# Tuning a nanobody against a thioredoxin domain

The target is a thioredoxin domain-containing protein from Bacteroidota.

Target sequence: MVCLVQAQSVRKVKITELETVIKQSQRPLVINFWATYCKPCLEEMPGLVKAAEQYSKDSVQLILVSLDLEEDYPDKVNSFVKRFKVKGMLYWLDEYDADYFCPRVDSSWSGAIPASLFVNNKTGYRSFQERALTASQVQLQIATMLAPARSQQ

Starting nanobody, numbered sequentially: QVQLQESGGGLVQAGGSLRLSCAVSGSTGNISVMDWYRQAPGKQRELVASLYNFVAPIYADSVKGRFTITRDNAKNTVYLQMNSLKPEDTAVYYCHAITANYGRRGLGESYWGQGTQVTVSS

In silico complex, binder last:
């Protein structure tokens, strides 16, 4: 009998809860917004996951946030997440109003996906990328996020 | 902007087959996903099959191996081939589409057909 330790199920979250997770994190975060209907999201996912996992020893936490419609949660979303083999945190955003939740993530966000947010609360690093990223681009963002704090100017 | 019209439902004996059709019209270029859902009396609507342009189809465990979803792009029509039908397959079957805009306002929009009844007698 194999017991699956890593959840393949995706937790429901409101934007206010997600904001708390981001604000209170003591770990550098890679947060990716995706949906099952988003071809470029699915194309970038293997490289994004692999790149983020290379930094797990640096305490980097990968968070995947599905923007799928309610009728696709939980069954369709969970079915897709199984393919990613992610050891990170998995959410489905239970919000219907993009004009409400998008600015709470980043004021520049048009609502387009894929989008990724890189946050390190210890250094104040924040980078929002409203575009698909290659594995090399994800690695660069994480390396920059982990770089020592800059000297004062 | 997208209209969906199901057809092909009806009464069939257990063990039989039916082929449902979903004709798609309107602004079809942005359709990312075509699905079939079903709803039996007194039950919640459940996913039956999903067809994407870029990954293999997905099937509910209860229909896997018996149902096949396909598309004819020339006719803008999605099909659900239902074989080895059982009384528990009795439901209204709905065609469903999601459009995707990956640009500036990229949240998907959902469209539903009116449904077609499938009744499987013992």
């Amino acid at each position: 009998m194999v017991c699956l330790v890593q959840a393949q199920s995706v937790r429901k979250v409101k934007i206010t809860e997600l904001e708390t997770v981001i604000k209170q994190s003591q770990r550098p975060l890679v947060i990716n917004f995706w949906a099952t209907y988003c071809k470029p999201c699915l194309e970038e996912m293997p490289g994004l996951v692999k790149a983020a996992e290379q930094y797990s020893k640096d305490s980097v936490q990968l968070i995947l946030v599905s923007l799928d419609l309610e009728e696709d949660y939980p069954d369709k979303v969970n079915s897709f997440v199984k393919r990613f083999k992610v050891k990170g945190m998995l959410y489905w955003l239970d919000e219907y109003d993009a004009d409400y939740f998008c600015p709470r993530v980043d004021s520049s966000w048009s609502g387009a996906i894929p989008a990724s947010l890189f946050v390190n609360n210890k250094t104040g690093y924040r980078s929002f990328q409203e575009r698909a990223l290659t594995a090399s681009q994800v690695q660069l963002q994480i390396a920059t996020m982990l770089a020592p704090a800059r000297s004062q100017q | 902007q997208v209209q969906l019209q199901e057809s092909g439902g009806g009464l069939v004996q257990a063990g039989g087959s039916l082929r449902l059709s979903c004709a798609v019209s309107g602004s079809t270029g942005n359709i990312s996903v075509m699905d079939w859902y079903r709803q039996a009396p007194g039950k919640q609507r459940e996913l039956v099959a999903s067809l994407y342009n870029f990954v293999a189809p997905i099937y509910a465990d209860s229909v896997k191996g018996r149902f096949t979803i396909t598309r004819d792009n020339a006719k803008n029509t999605v099909y659900l081939q239902m074989n080895s039908l059982k009384p528990e397959d009795t439901a209204v079957y709905y065609c469903h589409a999601i459009t995707a805009n990956y640009g500036r306002r990229g949240l998907g929009e959902s469209y539903w057909g009116q449904g077609t009844q499938v009744t499987v007698s013992s």

All structures and binding effects described here come from computer prediction, not laboratory measurement.

## Step 1

In the nanobody's CDR3, E109 grazes target L69 and S110 hydrogen-bonds to target E71. What happens with E109->S and S110->W?

Prediction: The effect is negative, and the starting design remains the baseline. No reliable pose emerges. Bulky tryptophan may not fit where serine's small hydroxyl meets the acid.

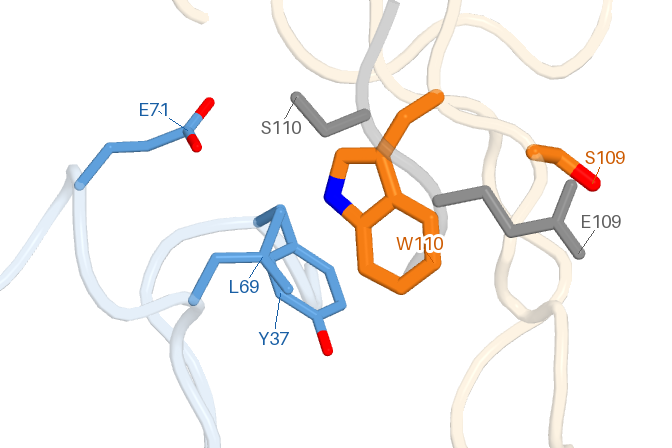
E109->S and S110->W near target Y37, L69 and E71, with old side chains gray, new ones orange and target residues blue. Dashes in these pictures mark polar contacts in a single prediction; only those that persist from model to model count as bonds in the text.

## Step 2

CDR2's F54 rests against target K39 and L42, its I58 against target F80, and CDR3's I98 against target Y37. How do F54->W, I58->F and I98->Y fare?

Prediction: Computed affinity decreases, so the baseline stands. The binder's placement becomes uncertain, perhaps because three enlargements crowd surfaces already in contact.

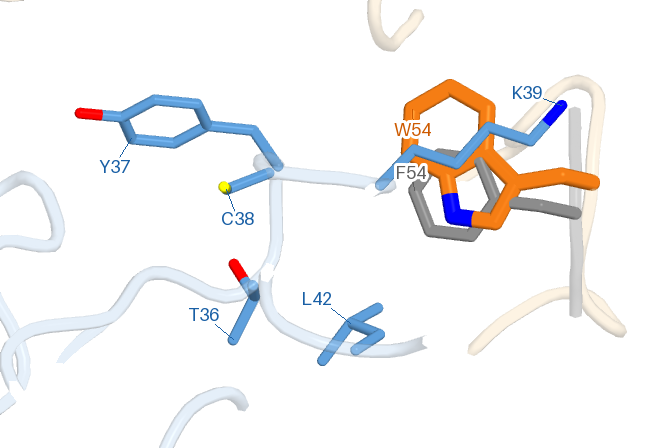
F54->W beside target Y37, K39 and L42.

## Step 3

CDR3's I98 and A100 both touch target Y37. What follows from I98->V with A100->F?

Prediction: Modelled affinity increases, giving a new baseline. Both residues still touch target Y37, while V98 adds target L69 and F100 adds target C38 and I113. Binder R105 gains a salt bridge to target D99. The phenyl ring plausibly fills a hydrophobic patch beyond alanine's reach, though either change could contribute.

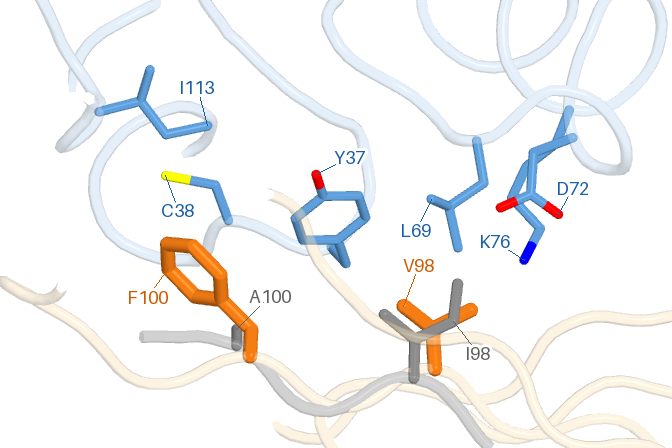
I98->V and A100->F among target Y37, C38, L69 and I113.

## Step 4

Binder F100 covers target Y37, C38 and I113, and binder S110 hydrogen-bonds to target E71. What do F100->I and S110->T do?

Prediction: The effect is strongly negative, and neither is kept. The complex cannot be modelled confidently. Both replacements branch near the backbone, which may fit poorly where a flat ring and a slim serine sat.

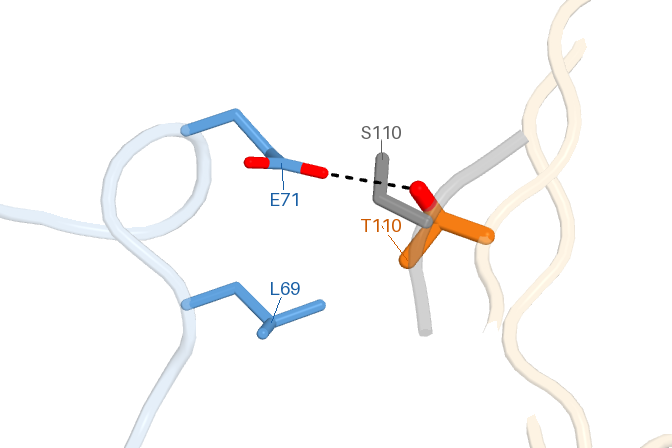
S110->T beside target L69 and E71.

## Step 5

CDR2's Y52 lies against target F80, and CDR3's Y102 against target P40. What comes of Y52->F and Y102->E?

Prediction: The pair is superior by the score and joins the baseline. Both residues keep their partners, binder V33 meets target Y37, and the backbone of binder L47 hydrogen-bonds to target D75. Shedding a hydroxyl may suit the nonpolar surroundings of target F80, but that change is not tested alone.

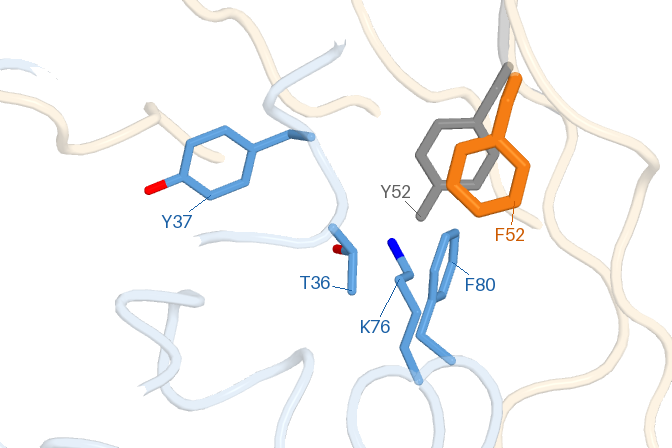
Y52->F near target T36, K76 and F80.

## Step 6

In CDR2, N53 has no lasting partner and V55 touches target F80, while CDR3's E109 grazes target L69. How do N53->F, V55->I and E109->K compare?

Prediction: The effect is positive, and all three carry forward. Their own contacts stay the same and do not explain the gain. Elsewhere, binder F100 reaches target P40, and binder R104 forms a salt bridge with target D99.

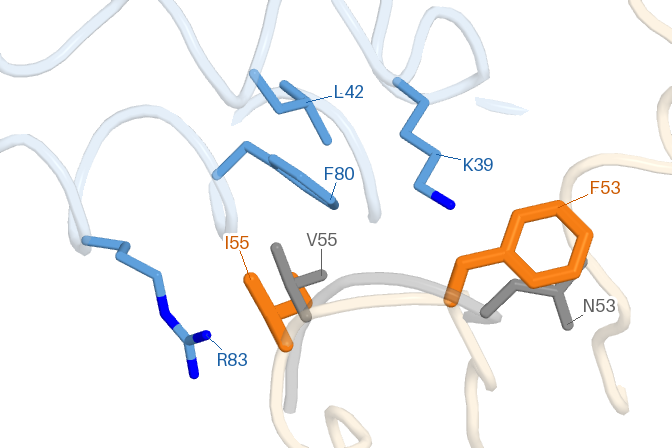
V55->I and N53->F near target K39, L42 and F80.

## Step 7

CDR3's G106 lacks a consistent contact, while its S110 hydrogen-bonds to target E71. What results from G106->K and S110->G?

Prediction: Expected affinity decreases, and the baseline holds. K106 only brushes target S110, and G110 only brushes target L69 and E71. Binder H96 gains a hydrogen bond to target E71, but binder R104 loses target D99. Removing the serine hydroxyl may be part of the cost.

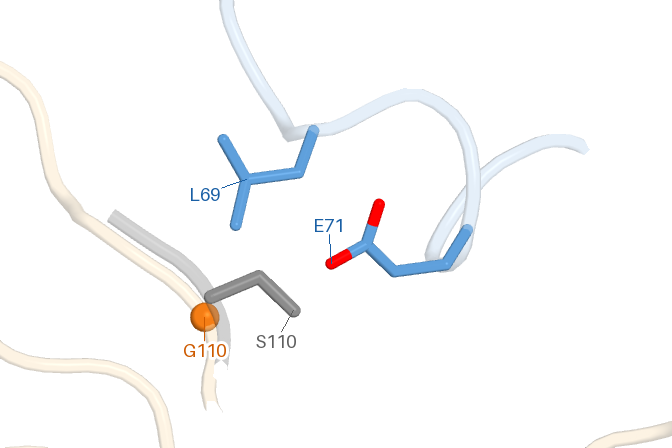
S110->G beside target L69 and E71.

## Step 8

CDR3's N101 has no regular partner. Binder R105 lies against target A98, C102, S110 and G111, forms a salt bridge with target D99, and hydrogen-bonds to the backbone of target W109. What about N101->D with R105->G?

Prediction: The pair is expected to be very harmful and is dropped. No dependable pose remains, plausibly because glycine offers neither arginine's reach nor its charge.

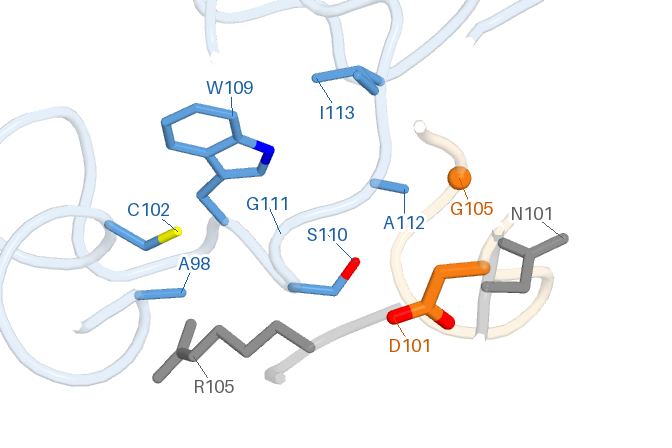
R105->G and N101->D, laid onto the earlier pose, near target A98, W109 and G111.

## Step 9

CDR2's P57 makes no sustained contact, whereas binder R105 spans the patch around target D99. How does P57->T with R105->G perform?

Prediction: It is far inferior by the score, leaving the baseline in place. Placement is again uncertain. Two large losses now share R105->G, pointing to the arginine as the likely cause.

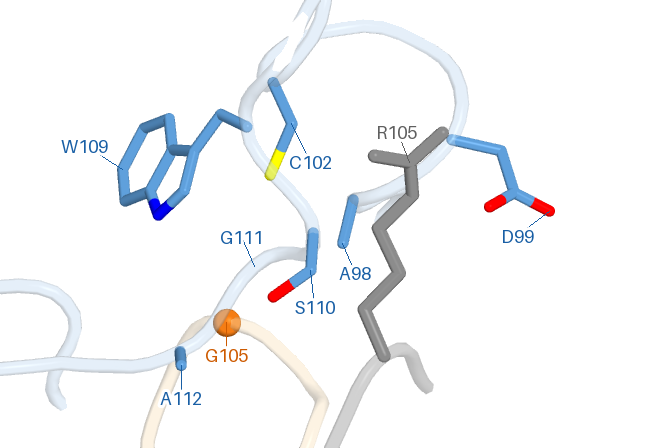
R105->G, laid onto the earlier pose, near target D99, C102 and W109.

## Step 10

CDR1's V33 touches target Y37, and CDR3's R104 touches target A98 and pairs with target D99. What do V33->A and R104->L bring?

Prediction: Computed affinity decreases sharply, and both are discarded. A33 merely grazes target K76, L104 finds no stable partner, and binder R105 loses target C102 and W109. Reduced packing and a missing positive charge may both matter.

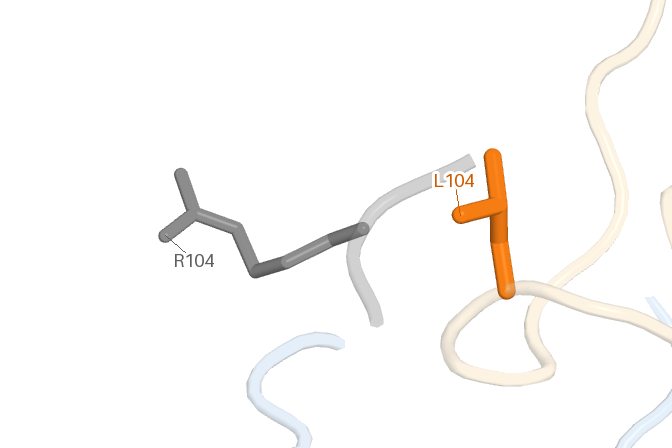
R104->L, with the old binder laid onto the new pose and no target residue close enough to draw.

## Step 11

Binder I58 sits on target F80, and binder R105 bridges to target D99 and the backbone of target W109. What is the effect of I58->W and R105->K?

Prediction: It is strongly negative, so the baseline stays. W58 lies against target S79 and R83 instead, and K105 retains only target A98. Lysine keeps the charge but probably cannot reproduce the hydrogen bonding of arginine's broad, flat tip.

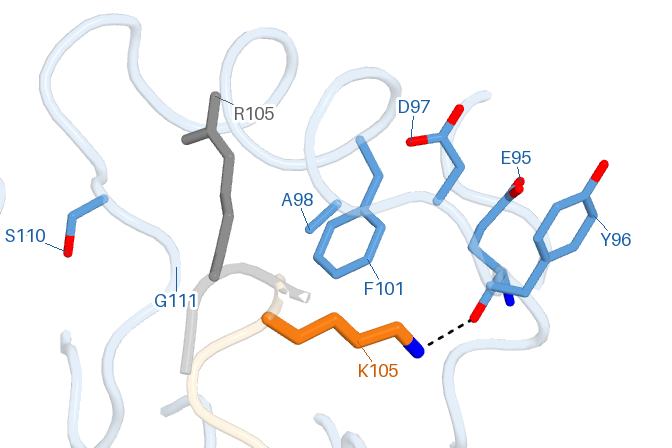
R105->K near target A98, S110 and G111.

## Step 12

Binder V98 contacts target Y37, and binder R105 occupies the site around target D99. Where do V98->I and R105->K lead?

Prediction: Modelled affinity decreases steeply, and neither is adopted. I98 still touches target Y37. K105 keeps the salt bridge and touches target S110, but loses arginine's other contacts. Charge alone seems insufficient here, although the larger residue at 98 may share the blame.

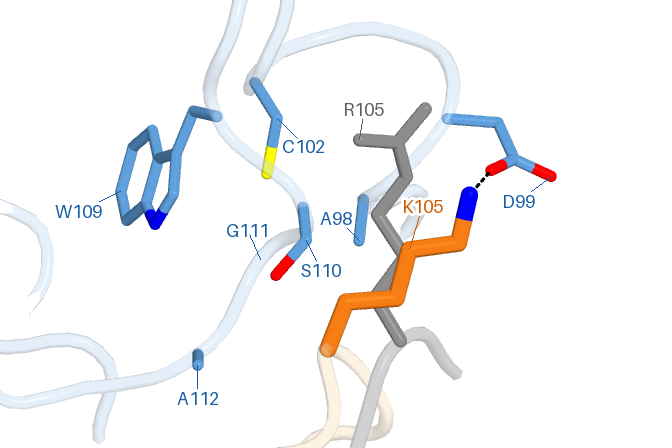
R105->K near target D99, W109 and S110.

## Step 13

In CDR2, F54 meets target K39, L42 and E43, and I55 meets target F80. How do F54->Y and I55->P turn out?

Prediction: The variant is inferior by the score and is set aside. Y54 loses target K39, and P55 touches target R83 instead of F80. Proline may constrain the loop while offering less hydrophobic surface.

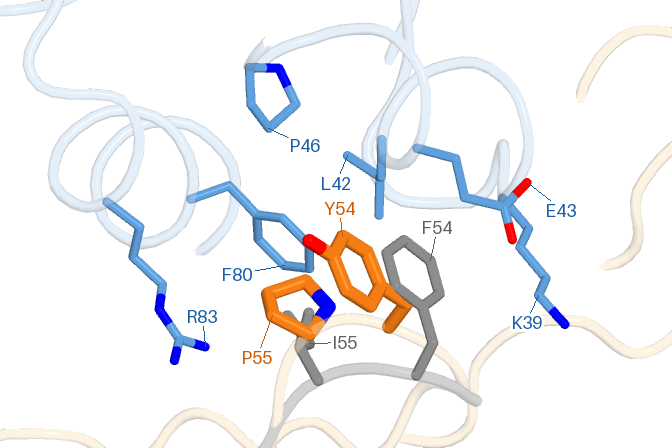
F54->Y and I55->P among target L42, E43, F80 and R83.

## Step 14

Binder P57 has no steady partner, while binder R105 and S110 engage target D99 and E71, respectively. What if P57->T, R105->G and S110->G come together?

Prediction: The combination is computed to be very harmful, and the baseline is unchanged. As in step 9, no trustworthy pose appears. The extra glycine offers no rescue and removes another hydrogen-bonding side chain.

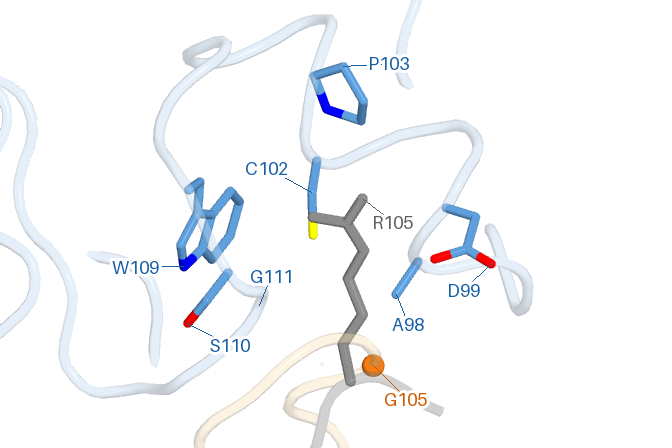
R105->G near target A98, D99 and W109.

## Step 15

CDR2's A56 skims target R83, and CDR3's G103 has no persistent contact. What do A56->G and G103->A yield?

Prediction: The pair is expected to be helpful and enters the baseline. Neither new residue holds a target contact. Binder I58 gains target F84 and binder V98 regains target L69, while binder I55 loses target F80 and binder R104 loses its salt bridge. The benefit may be indirect, through altered loop flexibility.

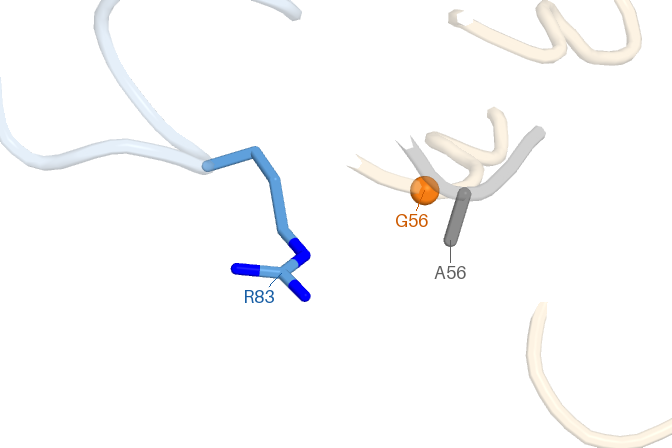
A56->G beside target R83.

## Step 16

Binder F52 touches target T36, L42 and F80, and binder F100 covers target Y37, C38, P40 and I113. Binder R104 grazes target G111 and A112. What follows F52->W, F100->L and R104->S?

Prediction: Expected affinity decreases greatly, so none is kept. W52 adds target K76, S104 brushes target A98, and L100 retains only target Y37. Together with step 4, this suggests that position 100 benefits from a ring.

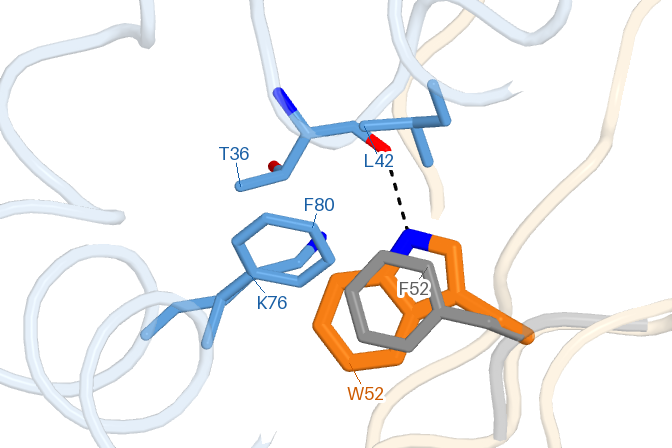
F52->W among target T36, L42, K76 and F80.

## Step 17

Binder F54 now touches target K39, and binder I55 touches target L42 and F84. What difference do F54->Y and I55->V make?

Prediction: The pair is computed to be harmless but no real improvement, so the baseline remains. Y54 hydrogen-bonds to the backbone of target T36 and Y37 and lies against target Y37, K39 and L42. V55 keeps only target F84, so gains and losses may cancel. Proline now looks the likelier problem in step 13, although the baselines differ.

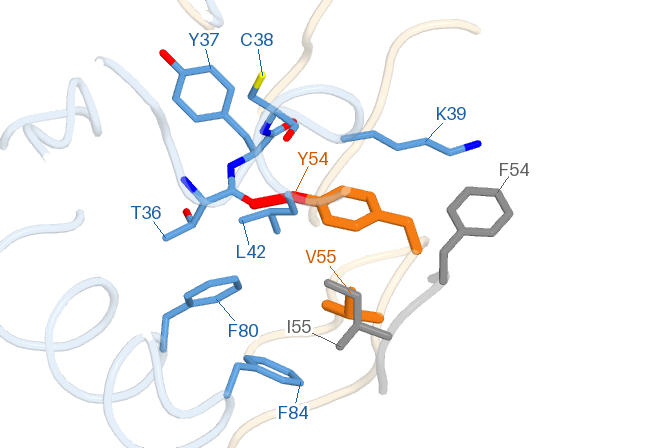
F54->Y and I55->V among target T36, Y37, L42 and F84.

## What the target asks of a binder

The best design combines steps 3, 5, 6 and 15, and its predicted binding is far superior to that of the starting nanobody.

Final sequence: QVQLQESGGGLVQAGGSLRLSCAVSGSTGNISVMDWYRQAPGKQRELVASLFFFIGPIYADSVKGRFTITRDNAKNTVYLQMNSLKPEDTAVYYCHAVTFNEARRGLGKSYWGQGTQVTVSS

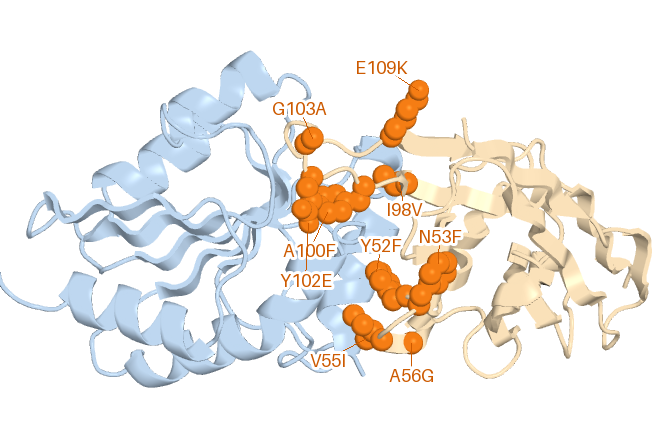
The final complex, with the target pale blue, the binder pale orange and side chains that differ from the start as orange spheres.

The predictions favor a CDR3 with compact V98 against target Y37 and L69, aromatic F100 across target Y37, C38, P40 and I113, and arginine at 105 facing target D99. In CDR2, they favor hydrophobic F52, I55 and I58 over target L42, F80 and F84, with phenylalanine or tyrosine at 54.

Polar contacts complete the modelled interface. Binder H96, S110 and W112 hydrogen-bond to target E71, and binder Y37 to target D72. Binder D35 and D61 form salt bridges with target K76 and K82, respectively. Of these binder positions, only 110 is varied.

Because changes come in groups, lessons about single positions remain inferences. The predictions argue against replacing binder R105, even with lysine, or exchanging F100 for an aliphatic residue. They also favor keeping a small serine at binder position 110, and avoiding proline at 55 and bulky aromatics at 58 and 98.